# Side-chain swaps in a minibinder against a fasciclin domain-containing protein

The target was a bacterial fasciclin domain-containing protein.

Target sequence: MKNFLSRTTGMLTSLAFTAAGLALAGCDSDSNDDSVGTVYEVAQDNGFGTLVAAIDAAGLRPALEADGPFTVFAPTDAAFAALPAGTVESLLLPENKSTLTDILTYHVVSGRVAATQVVTLTSATTLQGQNVTIEVVDGSVFINGARVTTVDVEADNGIIHVIDAVLLPAS

Starting binder sequence: MSDDDDDDLKFPEWFYEFGVAFYDKMEKELDENAGSGSSAAERQRKFYAKQKKYYKDKYEKAKRKKASS

Here is the predicted structure of the unmutated complex.
């Protein structure tokens, strides 16, 4: 009856009482975080400072911290720097909040769309409601002409694909 | 003839001007990389050209609206 207990006791210690166990995973973890964070927090952690500032200005942080799942096409700070001077500052103005929201939600697709699925698609519908166009050109993936440079950056509530240019709503 | 079709001017005038410049740049970079004859590159070129025209039309409408109002 208790034969499972001698083998399971070792596993039980690692499963049930991490605080009581000898220096397993718990001791090396500084803060008791068992998650990588939301798409917002992962973007923040990966240095997408301009994107994060835009999300905050649009008031979209609560939406992107929801359960999702979400797929986010994240422009780098270099992608934002390639825009004409003053573009980002103008979008951050309160009077442009509606424009900023449309642009930011255009970078988000509902559902978890891994890179292997993205390359099979010709379009995807964004949270903004309009589609992005997906093309594969010489082995490079382009979303509305933005090149995907890093794929499958995982977050707790979704996945991030890094792009080298900002996506503009298409009609 | 100038119609006042200012429906769906969702963005400010400067943003439409920016959109024209943005898609023009994307079209030129595609031409440098892809060359002619590829069907995927040709579709992407048509997309950029269509979006450039869309933004240009909206930009001109925004300018016309300010001038006539």
């Amino acid at each position: 009856m208790k034969n499972f207990l001698s083998r399971t006791t070792g596993m039980l210690t690692s499963l049930a009482f991490t605080a009581a166990g000898l220096a397993l995973a718990g001791c090396d973890s500084d803060s008791n975080d068992d998650s990588v964070g939301t798409v917002y927090e992962v973007a923040q952690d990966n240095g997408f400072g301009t994107l994060v500032a835009a999300i905050d200005a649009a008031g979209l942080r609560p939406a992107l911290e929801a359960d999702g799942p979400f797929t986010v096409f994240a422009p780098t700070d270099a992608a934002f720097a390639a825009l004409p001077a003053g573009t980002v500052e103008s979008l951050l103005l309160p009077e442009n909040k509606s424009t900023l929201t449309d642009i930011l939600t255009y970078h988000v697709v509902s559902g978890r769309v891994a890179a292997t699925q993205v390359v099979t698609l010709t379009s995807a519908t964004t949270l903004q409601g309009q589609n992005v166009t997906i093309e594969v050109v010489d082995g490079s993936v382009f979303i509305n002409g933005a090149r995907v440079t890093t794929v499958d950056v995982e977050a707790d509530n979704g996945i991030i694909h890094v792009i080298d240019a900002v996506l503009l709503p298409a009609s | 003839m100038s119609d006042d079709d200012d429906d769906d001017l969702k963005f400010p005038e400067w943003f439409y001007e920016f959109g024209v410049a943005f898609y023009d740049k994307m079209e030129k970079e595609l031409d440098e990389n892809a060359g002619s004859g590829s069907s995927a590159a040709e579709r992407q070129r048509k997309f950029y050209a269509k979006q450039k025209k869309y933004y240009k039309d909206k930009y001109e409408k925004a300018k016309r609206k300010k001038a006539s109002s």

All structures and binding effects described here were computed rather than measured.

Round 1. F11Q and P12Y changed a binder loop, where F11 lay against target T99, D102 and P169, and P12 grazed T99. Here the pair lowered predicted binding, so the starting design remained the baseline. The variant could not be placed reliably on the target. Losing the aromatic ring may have mattered, but the two effects could not be separated.

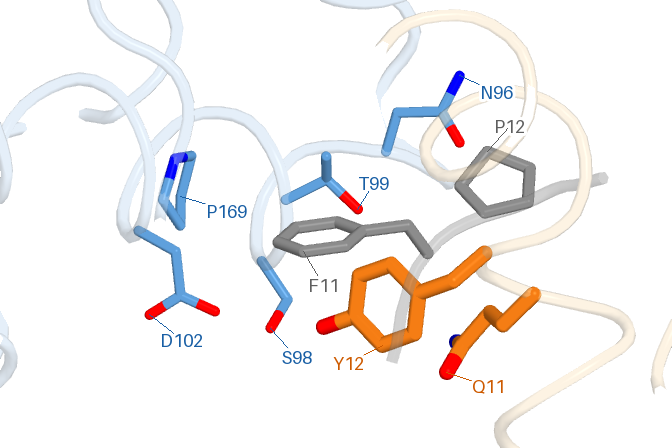
F11Q and P12Y overlaid on the earlier pose near target T99, D102 and P169, with old side chains gray, new ones orange and target residues blue. The close-ups each come from a single predicted structure, whose polar contacts are dashed; the text goes by what most predictions agree on, which may be fewer bonds.

Round 2. P12L and M26A replaced a loop proline that brushed target T99 and a first-helix methionine that brushed target G145. With these swaps, the binder was predicted to hold the target less firmly. No dependable pose emerged to explain why, and both were dropped.

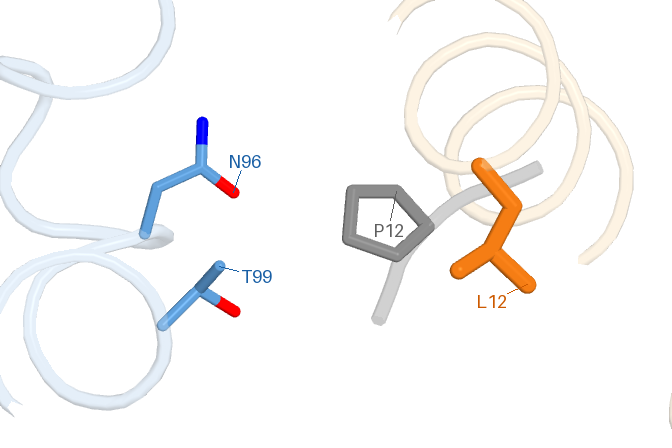
P12L beside target N96 and T99.

Round 3. F15M and Q51R altered both binder helices: F15, in the first, rested on target I103 and L168, and Q51, in the second, on target A170. The computed consequence for complex formation was a loss, and neither was kept. The new contacts were uncertain, and either swap could have been responsible.

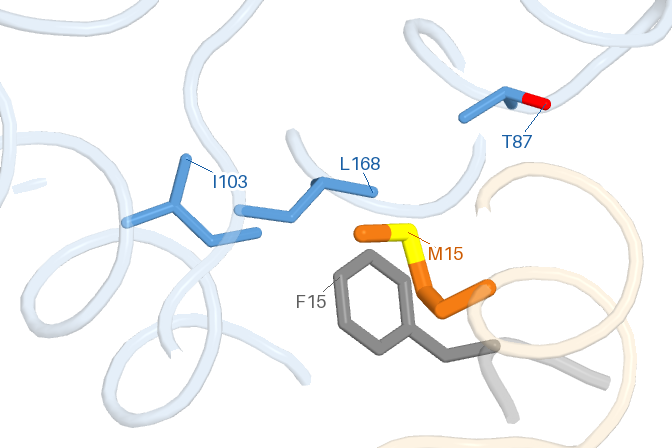
F15M near target T87, I103 and L168.

Round 4. R43Y replaced a second-helix arginine that only just reached target E135. Here the swap raised predicted binding greatly and set a new baseline. Y43 lay against target E135, V137 and F142, while binder S39 and A40 gained backbone hydrogen bonds to target D138. The ring probably covered the nonpolar valine and phenylalanine better than a flexible, charged chain could.

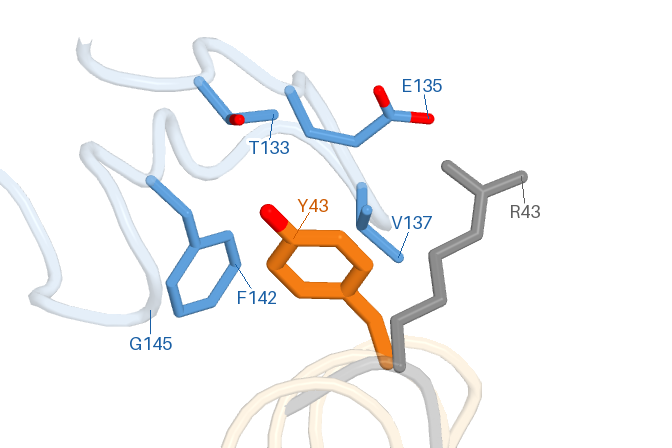
R43Y near target E135, V137 and F142, with the old binder overlaid on the new pose.

Round 5. F15E put an acid in the first helix, where phenylalanine now contacted target T99, I103 and L168. With F15E, the modelled binder held the target far less firmly, and the swap was rejected. Its placement was unresolved, but burying a charge against isoleucine and leucine would likely be costly.

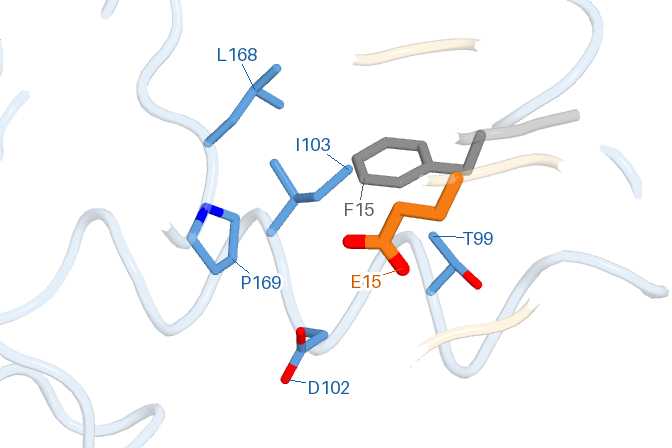
F15E among target T99, I103 and L168.

Round 6. A21V and F22Y changed first-helix neighbors: A21 skimmed target P84, and F22 sat on target L83, P84 and L168. Predicted complex formation showed little difference, so the baseline stood. V21 settled onto P84, Y22 added a hydrogen bond to the target's V166 backbone, and binder P12 closed on target T99. More contacts need not help, perhaps because a new hydrogen bond often just replaces one to water.

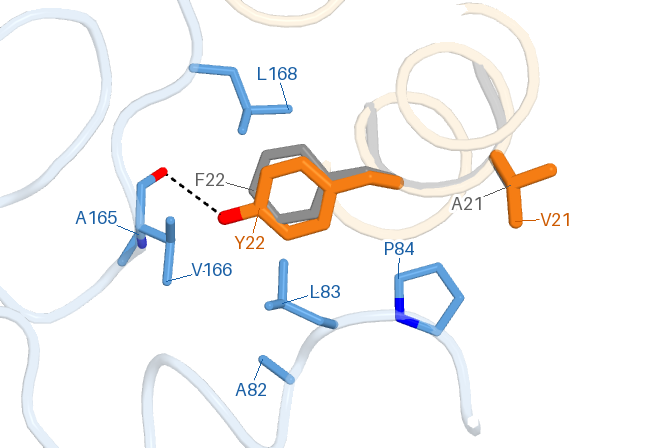
A21V and F22Y near target L83, P84, V166 and L168.

Round 7. F18M replaced a first-helix ring lying against target L83, P84, T87 and L168. Here the swap raised predicted binding and joined the baseline. M18 kept those contacts except L83, while binder W14 gained a hydrogen bond to target N96 and binder F22 reached target A82. Methionine is nonpolar but flexible, which may have let its neighbors seat better.

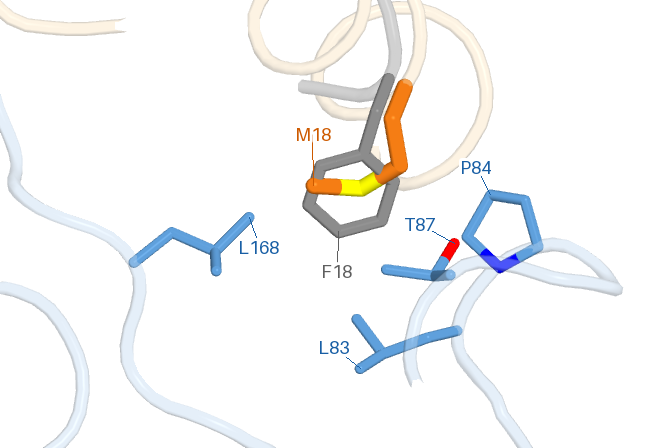
F18M against target L83, P84, T87 and L168.

Round 8. K25L removed a first-helix lysine that hydrogen-bonded to the backbone of target A82. With K25L, the binder was predicted to hold the target about as firmly, and lysine stayed. Leucine lost the bond and only skimmed target A82 and P84, suggesting that the bond contributed little.

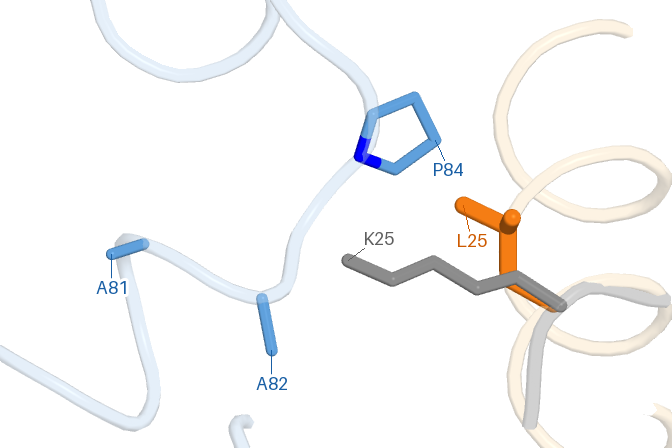
K25L beside target A81, A82 and P84.

Round 9. W14Q and G19L both fell in the first helix. W14 covered target S90, L91 and N96 and hydrogen-bonded to N96, while G19 grazed target L168. The computed result was a large loss in complex formation, and both were discarded. No trustworthy pose was found. Lost tryptophan surface, crowding by leucine or both could have been the cause.

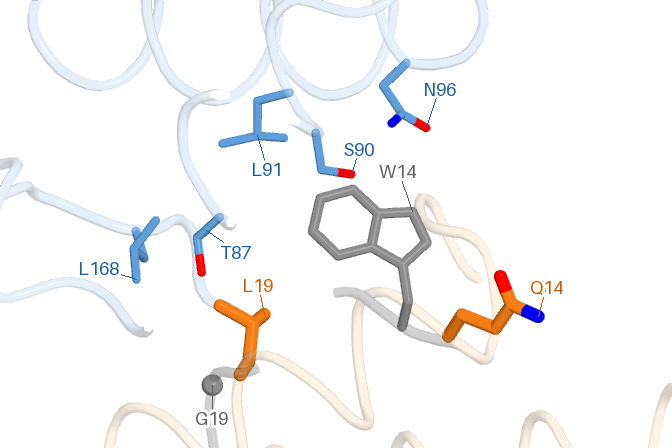
W14Q and G19L near target S90, L91, N96 and L168.

Round 10. S39R and A40E changed second-helix residues that made backbone hydrogen bonds to target D138; A40 also touched target V137 and F142. Here the pair raised predicted binding, and both were carried forward. R39 leaned on D138, while E40 lay against target V137, S140 and F142, hydrogen-bonded to S140 and formed a salt bridge with target R147. Complementary charges plausibly helped, though neither swap was tested alone.

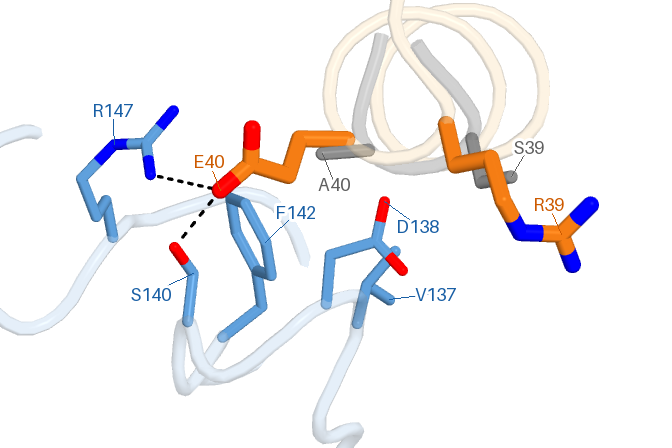
S39R and A40E near target D138, S140, F142 and R147.

Round 11. F11Y added a hydroxyl to the binder's loop ring that rested on target T99, D102 and P169. With F11Y, the modelled grip was about as firm, so phenylalanine remained. Y11 kept the packing and added hydrogen bonds to target D102 and Q128, which perhaps only repaid the cost of shedding water.

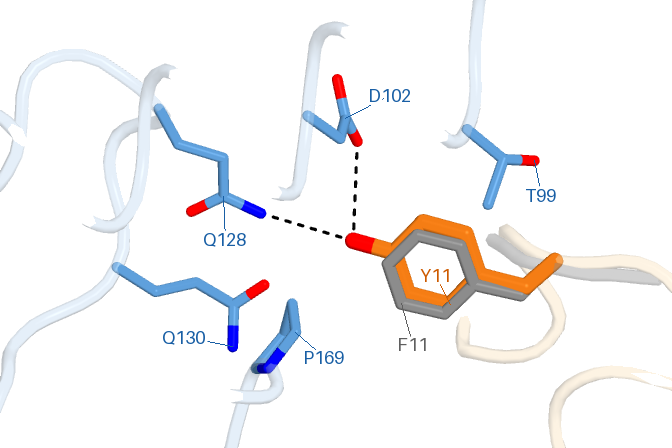
F11Y among target T99, D102, Q128 and P169.

Round 12. K58R exchanged positive residues at a second-helix position with no lasting target contact. It made no real difference to predicted complex formation and was not adopted. Arginine found no steady partner either, which likely explained the result.

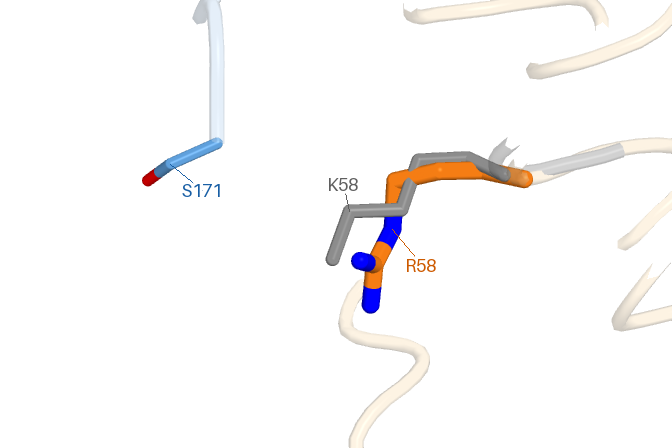
K58R shown with target S171.

Round 13. F15E was paired with F47M. Binder F15 sat on target T99, I103 and L168, and F47, in the second helix, on target N144 and G145. Here the swaps lowered predicted binding sharply and were dropped. E15 kept only T99, whereas M47 retained both partners. Binder Y43 lost a hydrogen bond to the target's N144 backbone, binder Q51 gained one there while leaving target A170, and binder E40 reached target D138. Given round 5, the charge at position 15 was the likelier cause.

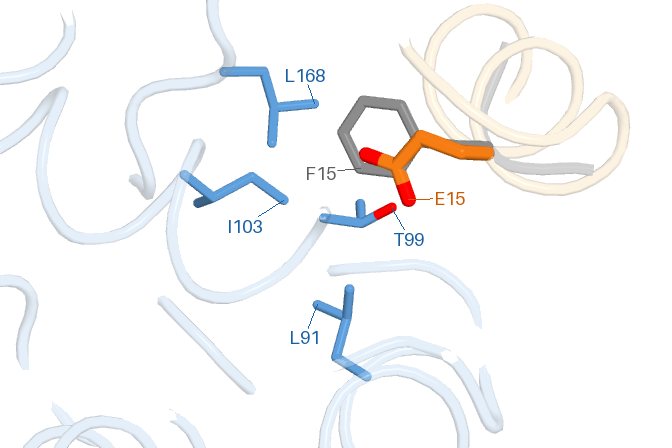
F15E near target L91, T99, I103 and L168.

Round 14. F11Y and F22Y added hydroxyls to two binder rings, the first on target T99, D102 and P169, the second on target A82, L83, P84 and L168. With both, the binder was expected to hold about as firmly, and the baseline stood. Y11 again bonded to target D102 and Q128, while Y22 kept its packing without the hydrogen bond of round 6. The rings apparently mattered more than their hydroxyls.

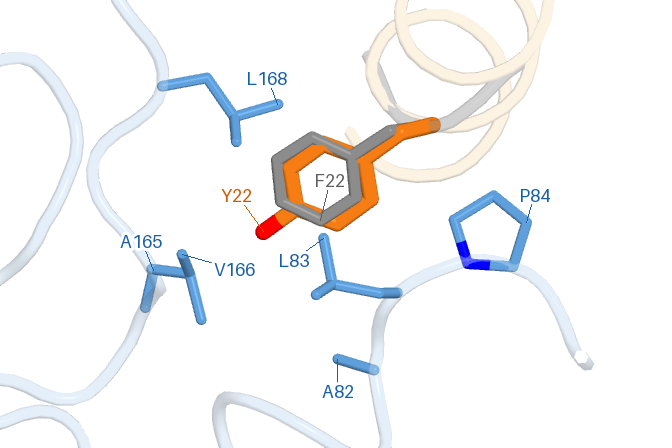
F22Y against target A82, L83, P84 and L168.

Round 15. Q44N shortened a second-helix glutamine that lay on target F142 and hydrogen-bonded to the target's G145 backbone. The predicted effect on complex formation was a loss, so glutamine stayed. N44 scarcely reached either partner, and binder Y43 met G145 but lost its bond to target N144. The amide probably needed glutamine's extra carbon to span the gap.

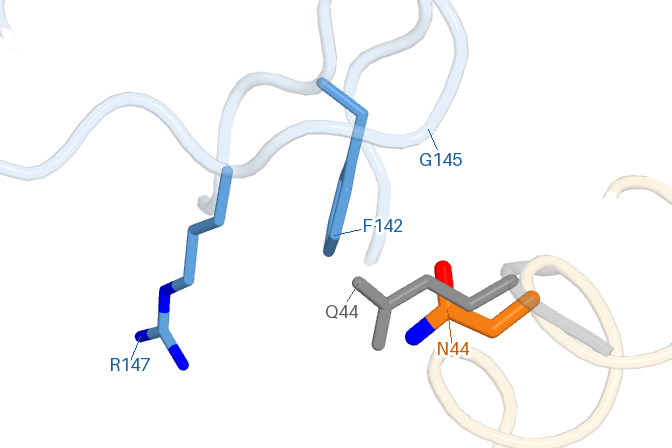
Q44N beside target F142, G145 and R147.

Round 16. K50R replaced a second-helix lysine that brushed target S171. Here the swap kept predicted binding roughly steady and was left out. R50 made no persistent contact, and binder Y54 slipped off target A170, suggesting that these contacts at the target's end carried little weight.

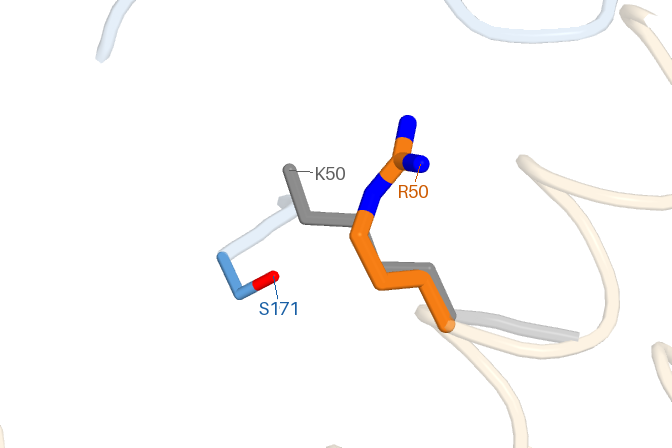
K50R shown with target S171.

Round 17. G19A added a methyl group where the first helix lightly touched target L168. With G19A, the modelled binder held the target less firmly, and glycine was retained. A19 still only grazed L168. Binder K10 gained target S171, but binder Q51 and Y54 lost target A170 and S171, respectively. The methyl may have shifted the helices, although its own contacts did not explain the loss.

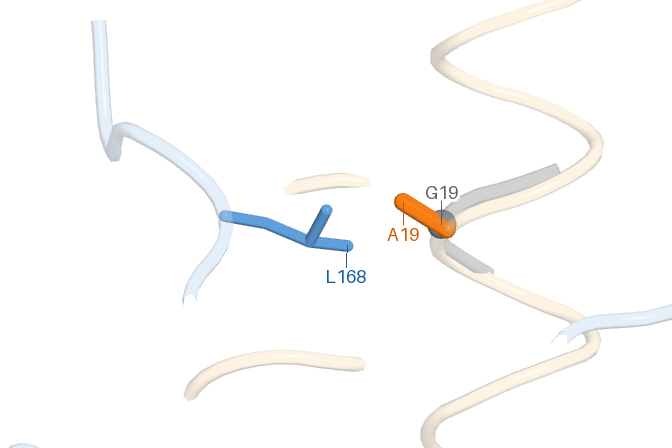
G19A beside target L168.

Round 18. F11T put a small polar residue in place of the loop ring on target T99, D102 and P169. The computed consequence was a loss in complex formation, and the swap was rejected. T11 merely skimmed T99, presumably too short to cover the surface that phenylalanine or tyrosine filled.

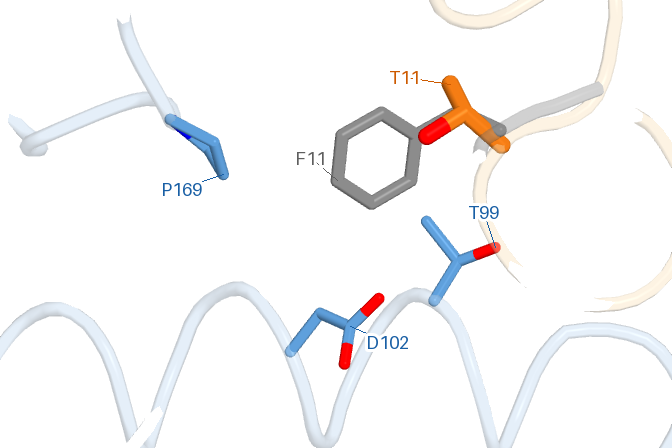
F11T near target T99, D102 and P169.

The best design was the baseline set in round 10, carrying F18M, S39R, A40E and R43Y. It was predicted to bind far better than the start, with a confidently modelled interface.

Final binder sequence: MSDDDDDDLKFPEWFYEMGVAFYDKMEKELDENAGSGSREAEYQRKFYAKQKKYYKDKYEKAKRKKASS

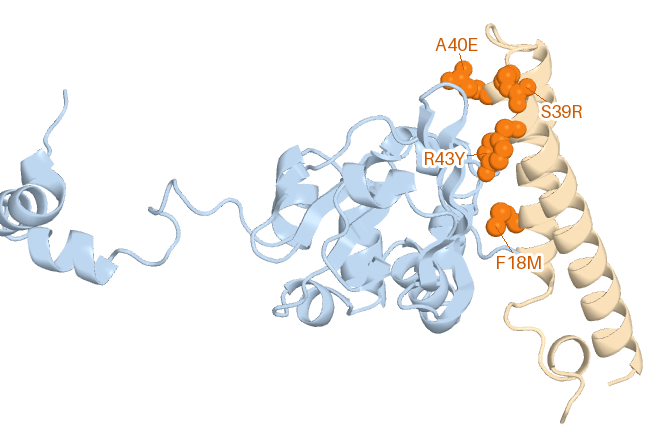
The final complex, with the target pale blue, the binder pale orange and side chains that differ from the start as orange spheres.

The predictions favored nonpolar coverage of the target around L91, I103, L168 and P169. On the binder, that meant phenylalanine or tyrosine at 11 and 22, flexible methionine at 18, phenylalanine at 15 and glycine at 19. Binder W14 also sat on this surface, though it was never changed alone.

Along the target's stretch from E135 to R147, they favored a binder tyrosine at 43, glutamine's reach at 44, and the pair R39 and E40 facing the opposite charges of target D138 and R147. They argued against an acid at binder position 15, a small polar residue at 11, added bulk at 19 and a shorter amide at 44. Extra ring hydroxyls and peripheral lysine-to-arginine swaps offered no predicted advantage.